User: What surface does this nanobody cover on its target, an N-acetyltransferase from Rhizobium?

Target: MSTLPHQVPNDPKINSAKVVLIGEIKLHSLNFQDRRASMAVAIYDPALLGKGLGSEAIRLLLQHAFTELKLHRIGIRVLAYNERAIRAYQKCGFVVEGRERETAFVDGKWHDDLMMGLLSTEFLA

Starting nanobody: EVQLVESGGGLVQAGESLRLSCAASGSIADADLVGWYRQPPGKQREGVAAITSDDIKNYAESVKGRFAISKANAKNTVYLQMNSLRPEDTAVYYCKVTGEFKEYWGQGTQVTVSS

Here is the predicted structure of the unmutated complex.
Amino acid sequence: MSTLPHQVPNDPKINSAKVVLIGEIKLHSLNFQDRRASMAVAIYDPALLGKGLGSEAIRLLLQHAFTELKLHRIGIRVLAYNERAIRAYQKCGFVVEGRERETAFVDGKWHDDLMMGLLSTEFLA
Amino acid sequence: EVQLVESGGGLVQAGESLRLSCAASGSIADADLVGWYRQPPGKQREGVAAITSDDIKNYAESVKGRFAISKANAKNTVYLQMNSLRPEDTAVYYCKVTGEFKEYWGQGTQVTVSS
């Protein structure tokens, strides 16, 4: 059991994506042995994009991830041209960790992704 | 591109106060996050206090009610008022500014709280 690399528990509650009230915000690629997950965010409603609303929803999911799920690290990928999203993530404490060149094909053009991460010890609720 | 210099650290007795300053070489008015982080002896760096571009202030649970973060955009300076200091507050304190999709760190200032 301890020698099996990184088996994900087959628990429906653990594998469930959490949808937060602003668009779709969810955790995926959960790895409880390494205590990490990836976050995906889509904010669809312009009326909810007011002063910090997207950032507040992200912070609530992060609080859940770090306090209830006991995760150590959350990662996120974002198109490098999406300055609004990048700023929202930086407000929440995410840091840029890398850039994947031409990893996305969008509207007939190749675009980079930024890779960002946040550690539980750095998160301020 | 942005240089940060912390000051105001030192040796103090438990229960005393210190005020840390972080002078930035450029504007911090548009920074997404400015804040203070600390590394206690033998431990990982941890967050202490931060201000977002929307002027929302967040604190580590261990410092709530004792520490207060502020910034003066006209002076490109971030402050940390630390009251009721405890020996466990002993650490190197770092200023961080996040903007233009980068993060900038100061070199740190030592705070030592003796009992």
């Amino acid at each position: 059991m301890s020698t099996l690399p990184h088996q994900v528990p087959n628990d429906p509650k653990i594998n469930s994506a959490k949808v937060v009230l602003i668009g779709e915000i969810k955790l995926h690629s959960l790895n409880f042995q390494d205590r990490r997950a990836s976050m995906a965010v889509a904010i669809y409603d312009p009326a909810l994009l007011g002063k910090g609303l997207g950032s507040e929803a992200i912070r609530l999911l992060l609080q859940h991830a770090f306090t209830e799920l006991k995760l150590h690290r959350i990662g996120i990928r974002v198109l490098a041209y999406n300055e609004r999203a990048i700023r929202a993530y930086q407000k929440c404490g995410f840091v840029v960790e890398g850039r994947e060149r031409e990893t996305a094909f969008v509207d007939g053009k190749w675009h980079d992704d930024l890779m960002m991460g946040l550690l539980s010890t750095e998160f301020l609720a | 591109e942005v240089q940060l210099v912390e000051s105001g650290g030192g040796l103090v007795q438990a229960g005393e106060s210190l005020r840390l300053s972080c002078a930035a070489s450029g504007s911090i008015a548009d920074a997404d996050l400015v804040g203070w982080y600390r590394q206690p002896p033998g431990k990982q760096r941890e967050g202490v206090a931060a201000i977002t571009s929307d002027d929302i202030k967040n604190y580590a649970e261990s410092v709530k009610g004792r520490f207060a973060i502020s910034k003066a955009n006209a002076k490109n300076t971030v402050y940390l008022q630390m009251n009721s200091l405890r020996p466990e507050d002993t650490a190197v304190y770092y200023c961080k500014v996040t903007g233009e999709f980068k993060e900038y760190w100061g070199q740190g200032t030592q705070v030592t709280v003796s009992s």

Reply: It covers a helix bearing Ile86, Arg87, Gln90 and Lys91, the following strand at Val95, and the C-terminal stretch around Thr121 and Leu124, with Arg59 nearby. Numbering runs sequentially along each chain, without an antibody scheme. All structures and binding outcomes here are computed predictions, not laboratory measurements.

User: Would T98I with F101T compromise the binder's hold?

Reply: Yes, the predicted hold is far weaker. In the starting CDR3, Thr98 rests against target Gln90, and Phe101 against target Glu83 and Ile86. The variant cannot be placed reliably on the target. Losing the large ring may remove useful packing, but the two substitutions are not separated here.

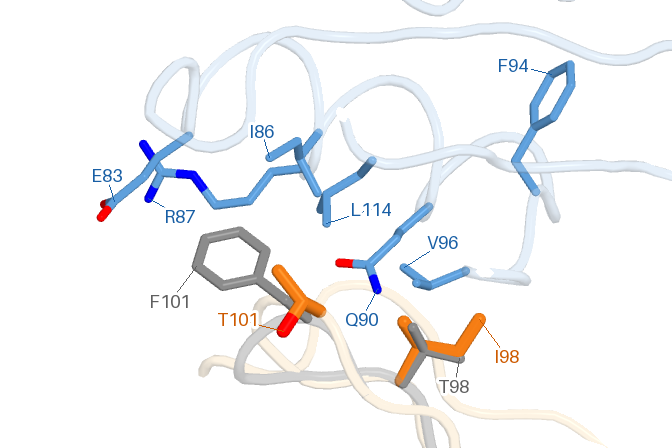
F101T and T98I overlaid on the earlier pose near target Glu83, Ile86 and Gln90, with old side chains gray, new ones orange and target residues blue. Dashes in these pictures mark polar contacts in a single prediction; the description keeps to bonds found in a majority of the models.

User: Does the K96G, E103D variant enhance binding?

Reply: No, it greatly reduces predicted binding. Binder Lys96 grazes target Gly93 and Val95, while binder Glu103 lies against that valine. Shortening both CDR3 side chains may leave the strand poorly covered, though there is no dependable pose to inspect.

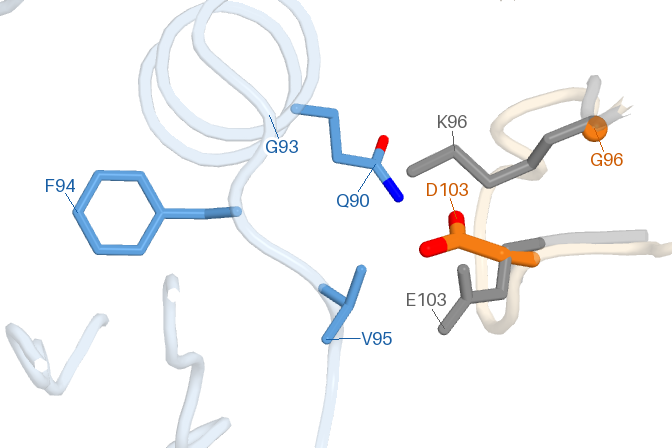
K96G and E103D overlaid on the earlier pose near target Gly93 and Val95.

User: Is L33F with Y59F something I'd regret ordering?

Reply: Probably; predicted binding gets much worse. Leu33 in CDR1 lightly contacts target Gln90, Lys91 and Gly93, and Tyr59 in CDR2 skims target Leu124 and Ala125. No convincing complex emerges with the two phenylalanines. A ring at 33 might crowd the helix, but that is conjecture.

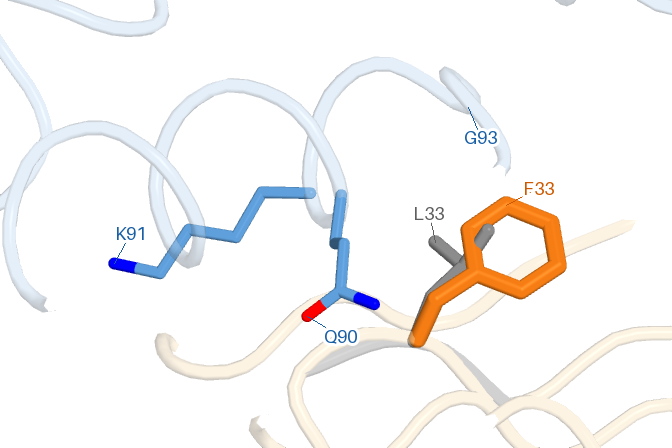
L33F overlaid on the earlier pose near target Gln90, Lys91 and Gly93.

User: Summarise the binding consequence of D32T with N58D.

Reply: Sharply reduced binding is predicted. Binder Asp32 sits against target Arg87, while binder Asn58 hydrogen-bonds to target Arg59 and touches Leu124. The variant removes an acid beside one arginine and adds one beside the other. Its placement is too uncertain to show which matters.

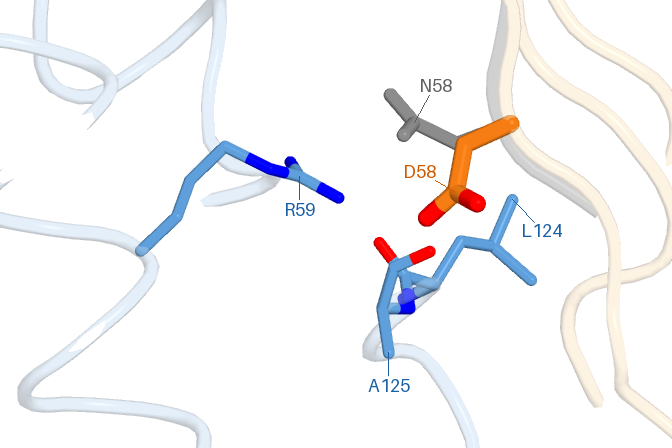
N58D overlaid on the earlier pose near target Arg59, Leu124 and Ala125.

User: How would S53N with K96R change engagement with the target?

Reply: It weakens modelled engagement. Asn53 in CDR2 keeps serine's hydrogen bond to target Lys91, and binder Arg96 reaches the backbone of target Gly93 with another. Binder Asp32 also gains a salt bridge to target Arg87. These contacts look favorable and do not explain the decline.

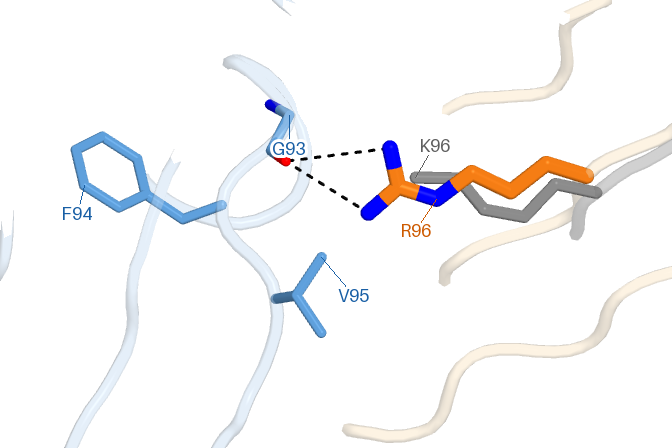
K96R beside target Gly93, Phe94 and Val95.

User: Can a variant with D32E, S53D and F101L out-bind the starting design?

Reply: Yes, it is predicted to, and it becomes the best design so far. Glu32 in CDR1 forms a salt bridge with target Arg87 and extends its contact to Gln90 and Lys91. Binder Asp53 turns the hydrogen bond to target Lys91 into a salt bridge, while binder Leu101 keeps phenylalanine's contacts with target Glu83 and Ile86. Better charge pairing with the basic helix is plausible, though no single substitution can take the credit.

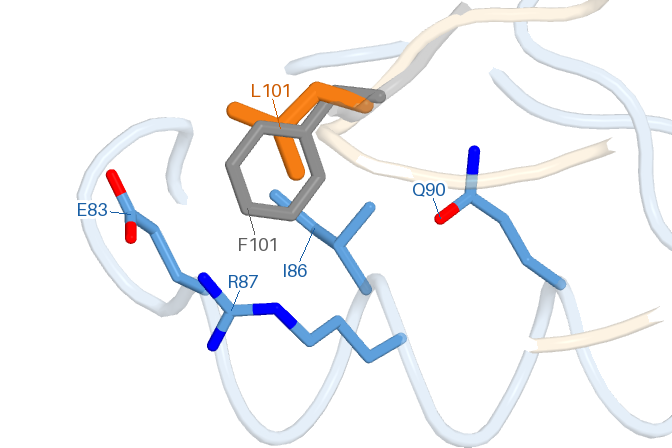
F101L beside target Glu83, Ile86, Arg87 and Gln90.

User: Would adding T98I and E100G loosen the hold?

Reply: Unlikely; the predicted hold tightens, and both are carried forward. Where threonine meets only target Gln90, binder Ile98 also reaches Gly93 and Val95, a patch that suits a nonpolar side chain. Binder position 100 makes no lasting contact either way. Target Glu122 trades its salt bridge with binder Arg45 for one with Lys96, and now sits near binder Glu103, while binder Glu32 loses its bridge to target Arg87. Since T98I is acceptable here, its earlier poor showing may reflect F101T or the different background.

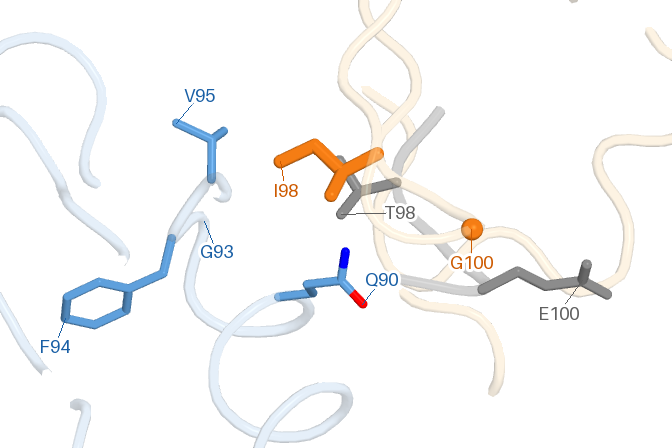
T98I and E100G with target Gln90, Gly93 and Val95.

User: Does the L101Y, E103L variant enhance binding?

Reply: No, predicted binding is about the same, so neither is kept. Binder Leu101 by now lies against target Val96 and Leu114, whereas tyrosine meets Ile86 and Leu114. Binder Leu103 still covers target Val95 and removes an acid near target Glu122, but the bridge from binder Lys96 to that glutamate disappears. Gains and losses may cancel.

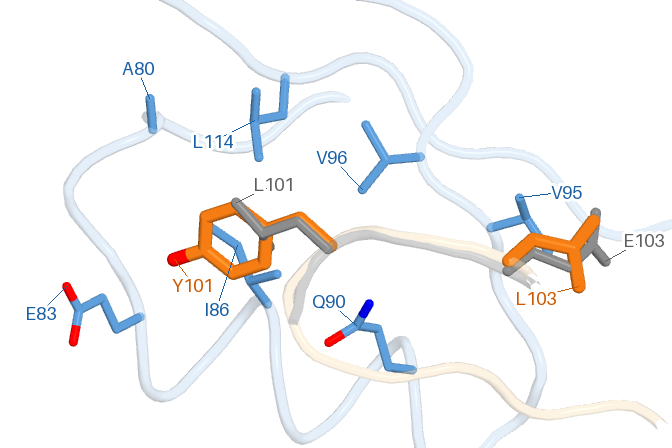
L101Y and E103L near target Ile86, Val95, Val96 and Leu114.

User: Would I regret ordering E32D, binding-wise?

Reply: No, it improves predicted binding and is kept. Back at aspartate, binder residue 32 still contacts target Arg87, Gln90 and Lys91, and adds a salt bridge to Arg87 and a hydrogen bond to Gln90. Binder Asp53 now pairs with Arg87 too, while target Lys91 gains packing from binder Leu33 and loses its bridge to binder Asp54. The charge is unchanged, so the shorter side chain probably fits the helix better in this background.

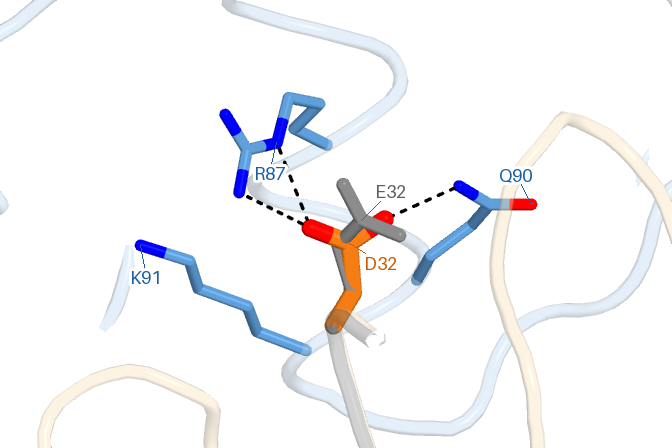
E32D beside target Arg87, Gln90 and Lys91.

User: Sum up what N58R with E103S does to binding.

Reply: Enhanced binding is predicted, making this the best design so far. Binder Arg58 lies along target Arg59 and Leu124, giving up asparagine's hydrogen bonds to Arg59 and the Ala125 backbone and bringing two positive charges together. Binder Ser103 keeps contact with target Val95 without placing an acid near target Glu122. That relief may drive the gain, but the contacts cannot settle it.

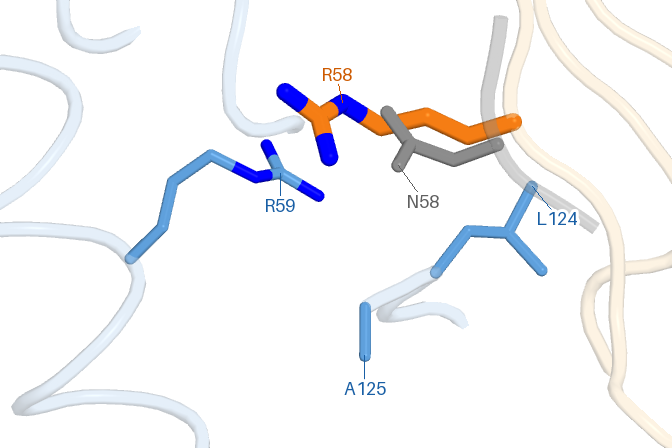
N58R beside target Arg59, Leu124 and Ala125.

User: How would D32W with D53E change engagement?

Reply: It weakens predicted engagement severely. Binder Trp32 retains the helix contacts and the hydrogen bond to target Gln90, and binder Glu53 still pairs with target Lys91, but neither forms a salt bridge with target Arg87. Binder Leu101 also slips off target Leu114. Depriving Arg87 of both acidic partners is a likely cost, which a restored bridge from binder Asp54 to Lys91 apparently cannot offset.

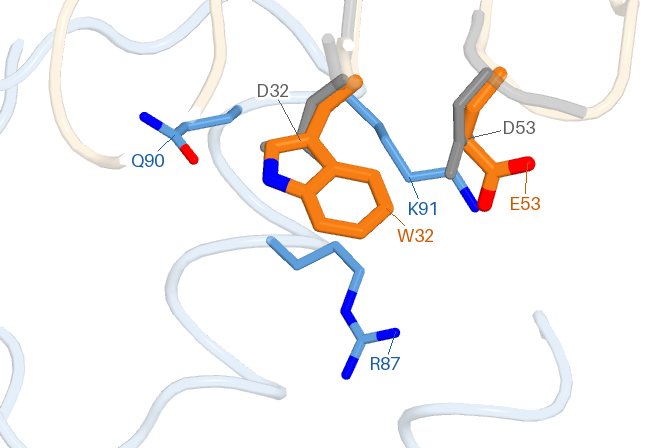
D32W and D53E beside target Arg87, Gln90 and Lys91.

User: Can the L33T, S103A variant out-bind the best design so far?

Reply: No, it falls short in the prediction. Binder Thr33 still meets target Lys91, and binder Ala103 still meets target Val95, but binder Ile98 loses its contact with that valine. Two smaller side chains may leave the interface less snug.

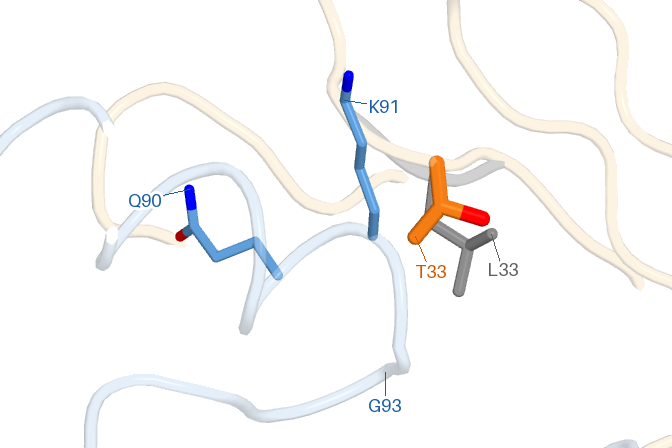
L33T beside target Gln90, Lys91 and Gly93.

User: Would G100L with L101Q compromise the hold?

Reply: Unlikely; the predicted hold stays about the same, and neither is adopted. Binder residue 100 only brushes target Gln90, as glycine or leucine. Binder Gln101 reproduces leucine's packing against target Ile86 and Leu114 and its backbone hydrogen bond to Gln90, suggesting that a polar tip is acceptable on a long enough side chain.

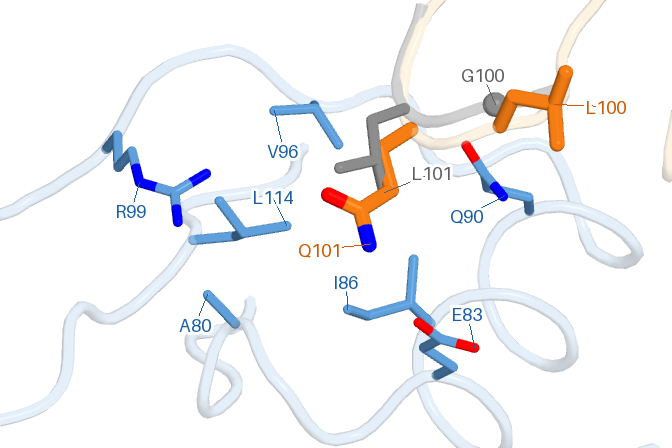
G100L and L101Q near target Ile86, Gln90 and Leu114.

User: Does L101R enhance binding?

Reply: No, computed binding is essentially unaltered, so leucine stays. Binder Arg101 preserves the same contacts, adding a salt bridge to target Glu83 and a hydrogen bond to the backbone of target Ala80. It also approaches target Arg99, and that repulsion may cancel the benefit.

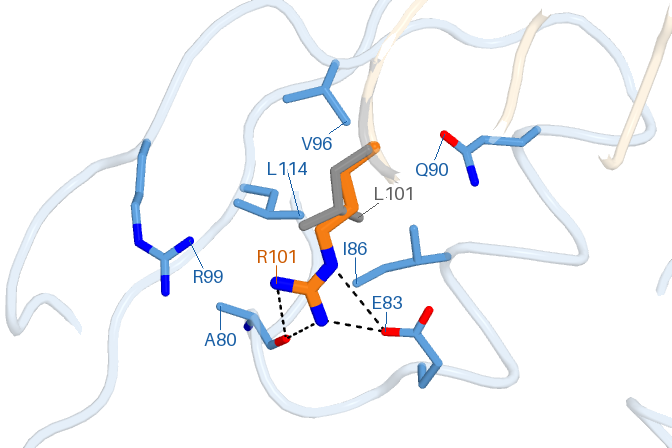
L101R near target Ala80, Glu83, Ile86, Arg99 and Leu114.

User: Is D32K a substitution I'd regret ordering?

Reply: Probably; binding is expected to get worse. Binder Lys32 still lies against the helix, but loses the hydrogen bond to target Gln90 and faces target Arg87 with a like charge in place of a salt bridge. Binder Leu33 and Leu101 also lose their packing against target Lys91 and Leu114, respectively. Charge reversal is the simplest explanation.

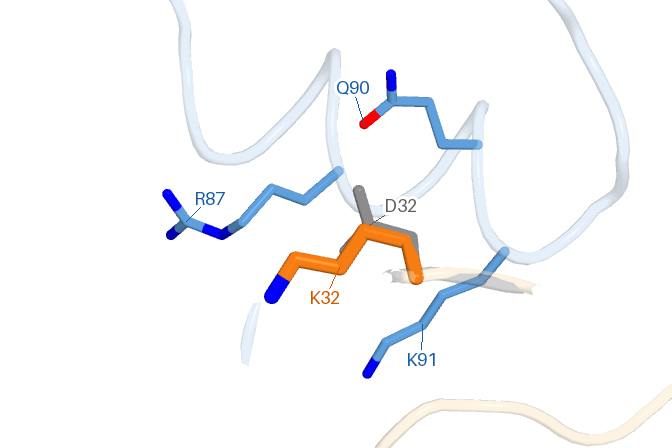
D32K beside target Arg87, Gln90 and Lys91.

User: Summarise the effect of R58E with G99K on binding.

Reply: Reduced binding is predicted. Binder Glu58 replaces the repulsion at target Arg59 with a salt bridge and touches Leu124 and Ala125, which looks helpful. Binder Lys99 loses glycine's faint contact with target Gln90. The contacts do not account for the result; CDR3 may need glycine's flexibility at 99.

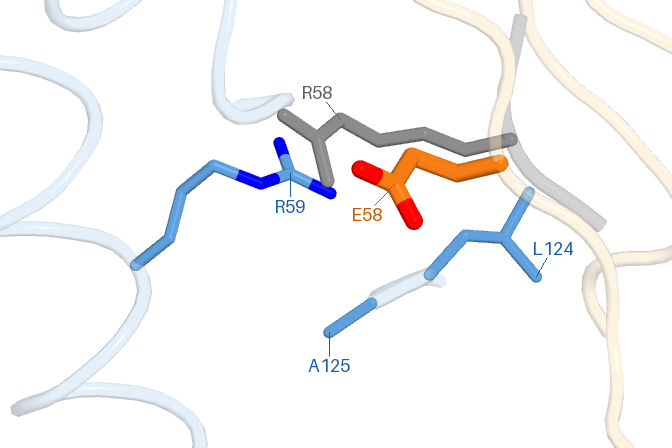
R58E beside target Arg59, Leu124 and Ala125.

User: How would Y59N change engagement?

Reply: It leaves modelled engagement roughly unchanged, and tyrosine stays. Either side chain at binder position 59 only skims target Leu124, so this position probably contributes little directly.

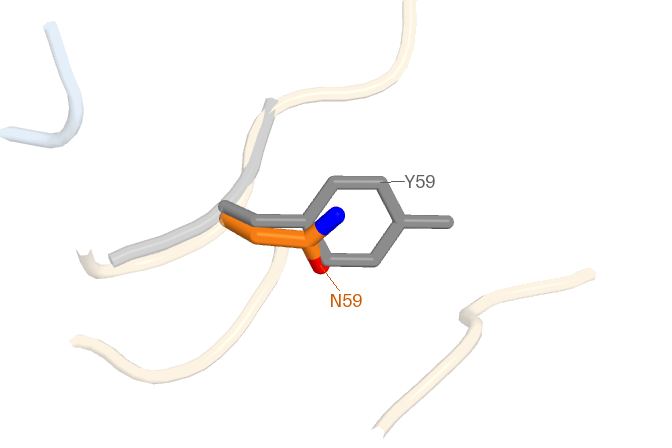
Y59N, with no target residue close enough to be drawn.

User: Can a variant with D32P, Y59L and I98V out-bind the best design so far?

Reply: No, the prediction is a near tie, so it is not carried forward. Binder Pro32 touches target Arg87 and Gln90 without aspartate's polar bonds, binder Val98 reaches only Gln90, and binder Leu59 stays peripheral. CDR3 also loses contacts with target Ile86, Val95 and Glu122. New contacts may compensate: the backbone of binder Asp30 hydrogen-bonds to Arg87, and binder Glu46 and Thr52 meet target Thr121 and Lys91, respectively.

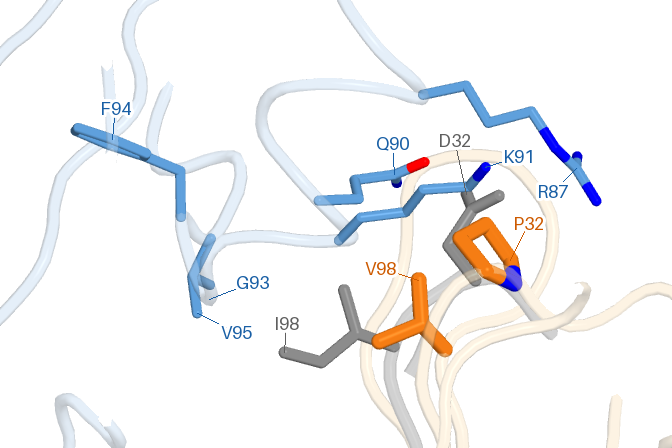
D32P and I98V near target Arg87, Gln90, Gly93 and Val95.

User: Which design comes out best overall?

Reply: The one carrying S53D, N58R, T98I, E100G, F101L and E103S, with position 32 back at aspartate. It is predicted to bind far better than the start, and its interface is modelled with confidence.

Final nanobody: EVQLVESGGGLVQAGESLRLSCAASGSIADADLVGWYRQPPGKQREGVAAITDDDIKRYAESVKGRFAISKANAKNTVYLQMNSLRPEDTAVYYCKVIGGLKSYWGQGTQVTVSS

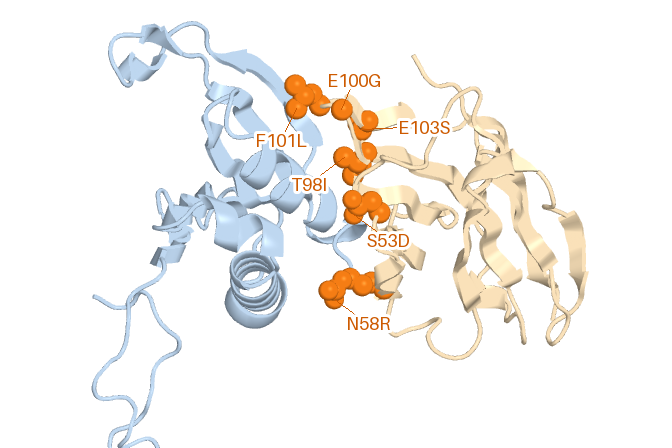
The whole final complex, with the target pale blue, the binder pale orange and side chains that differ from the start as orange spheres.

User: What does this target want from a binder?

Reply: The predictions favor short acids at binder positions 32 and 53, facing target Arg87 and Lys91, with binder Leu33 packed alongside. In CDR3 they favor nonpolar isoleucine at 98 against target Gln90, Gly93 and Val95, and a side chain at 101 long enough to reach target Ile86 and Leu114, where leucine, glutamine and arginine all serve. Neutral serine at 103 and arginine at 58 are favored as a pair. At the target's C-terminal end, Glu122 meets binder Lys96, Tyr37 and Trp105, while Thr121 hydrogen-bonds to the backbone of framework Arg45 and Gly47.

They disfavor lysine at binder position 32, and tryptophan there combined with a longer acid at 53, although the proline variant suggests that the aspartate's bonds can be compensated. Variants that shrink 101 to threonine, replace Leu33 or Lys96, or put an acid at 58 also fare worse, though always alongside another substitution. An added salt bridge does not by itself ensure better predicted binding.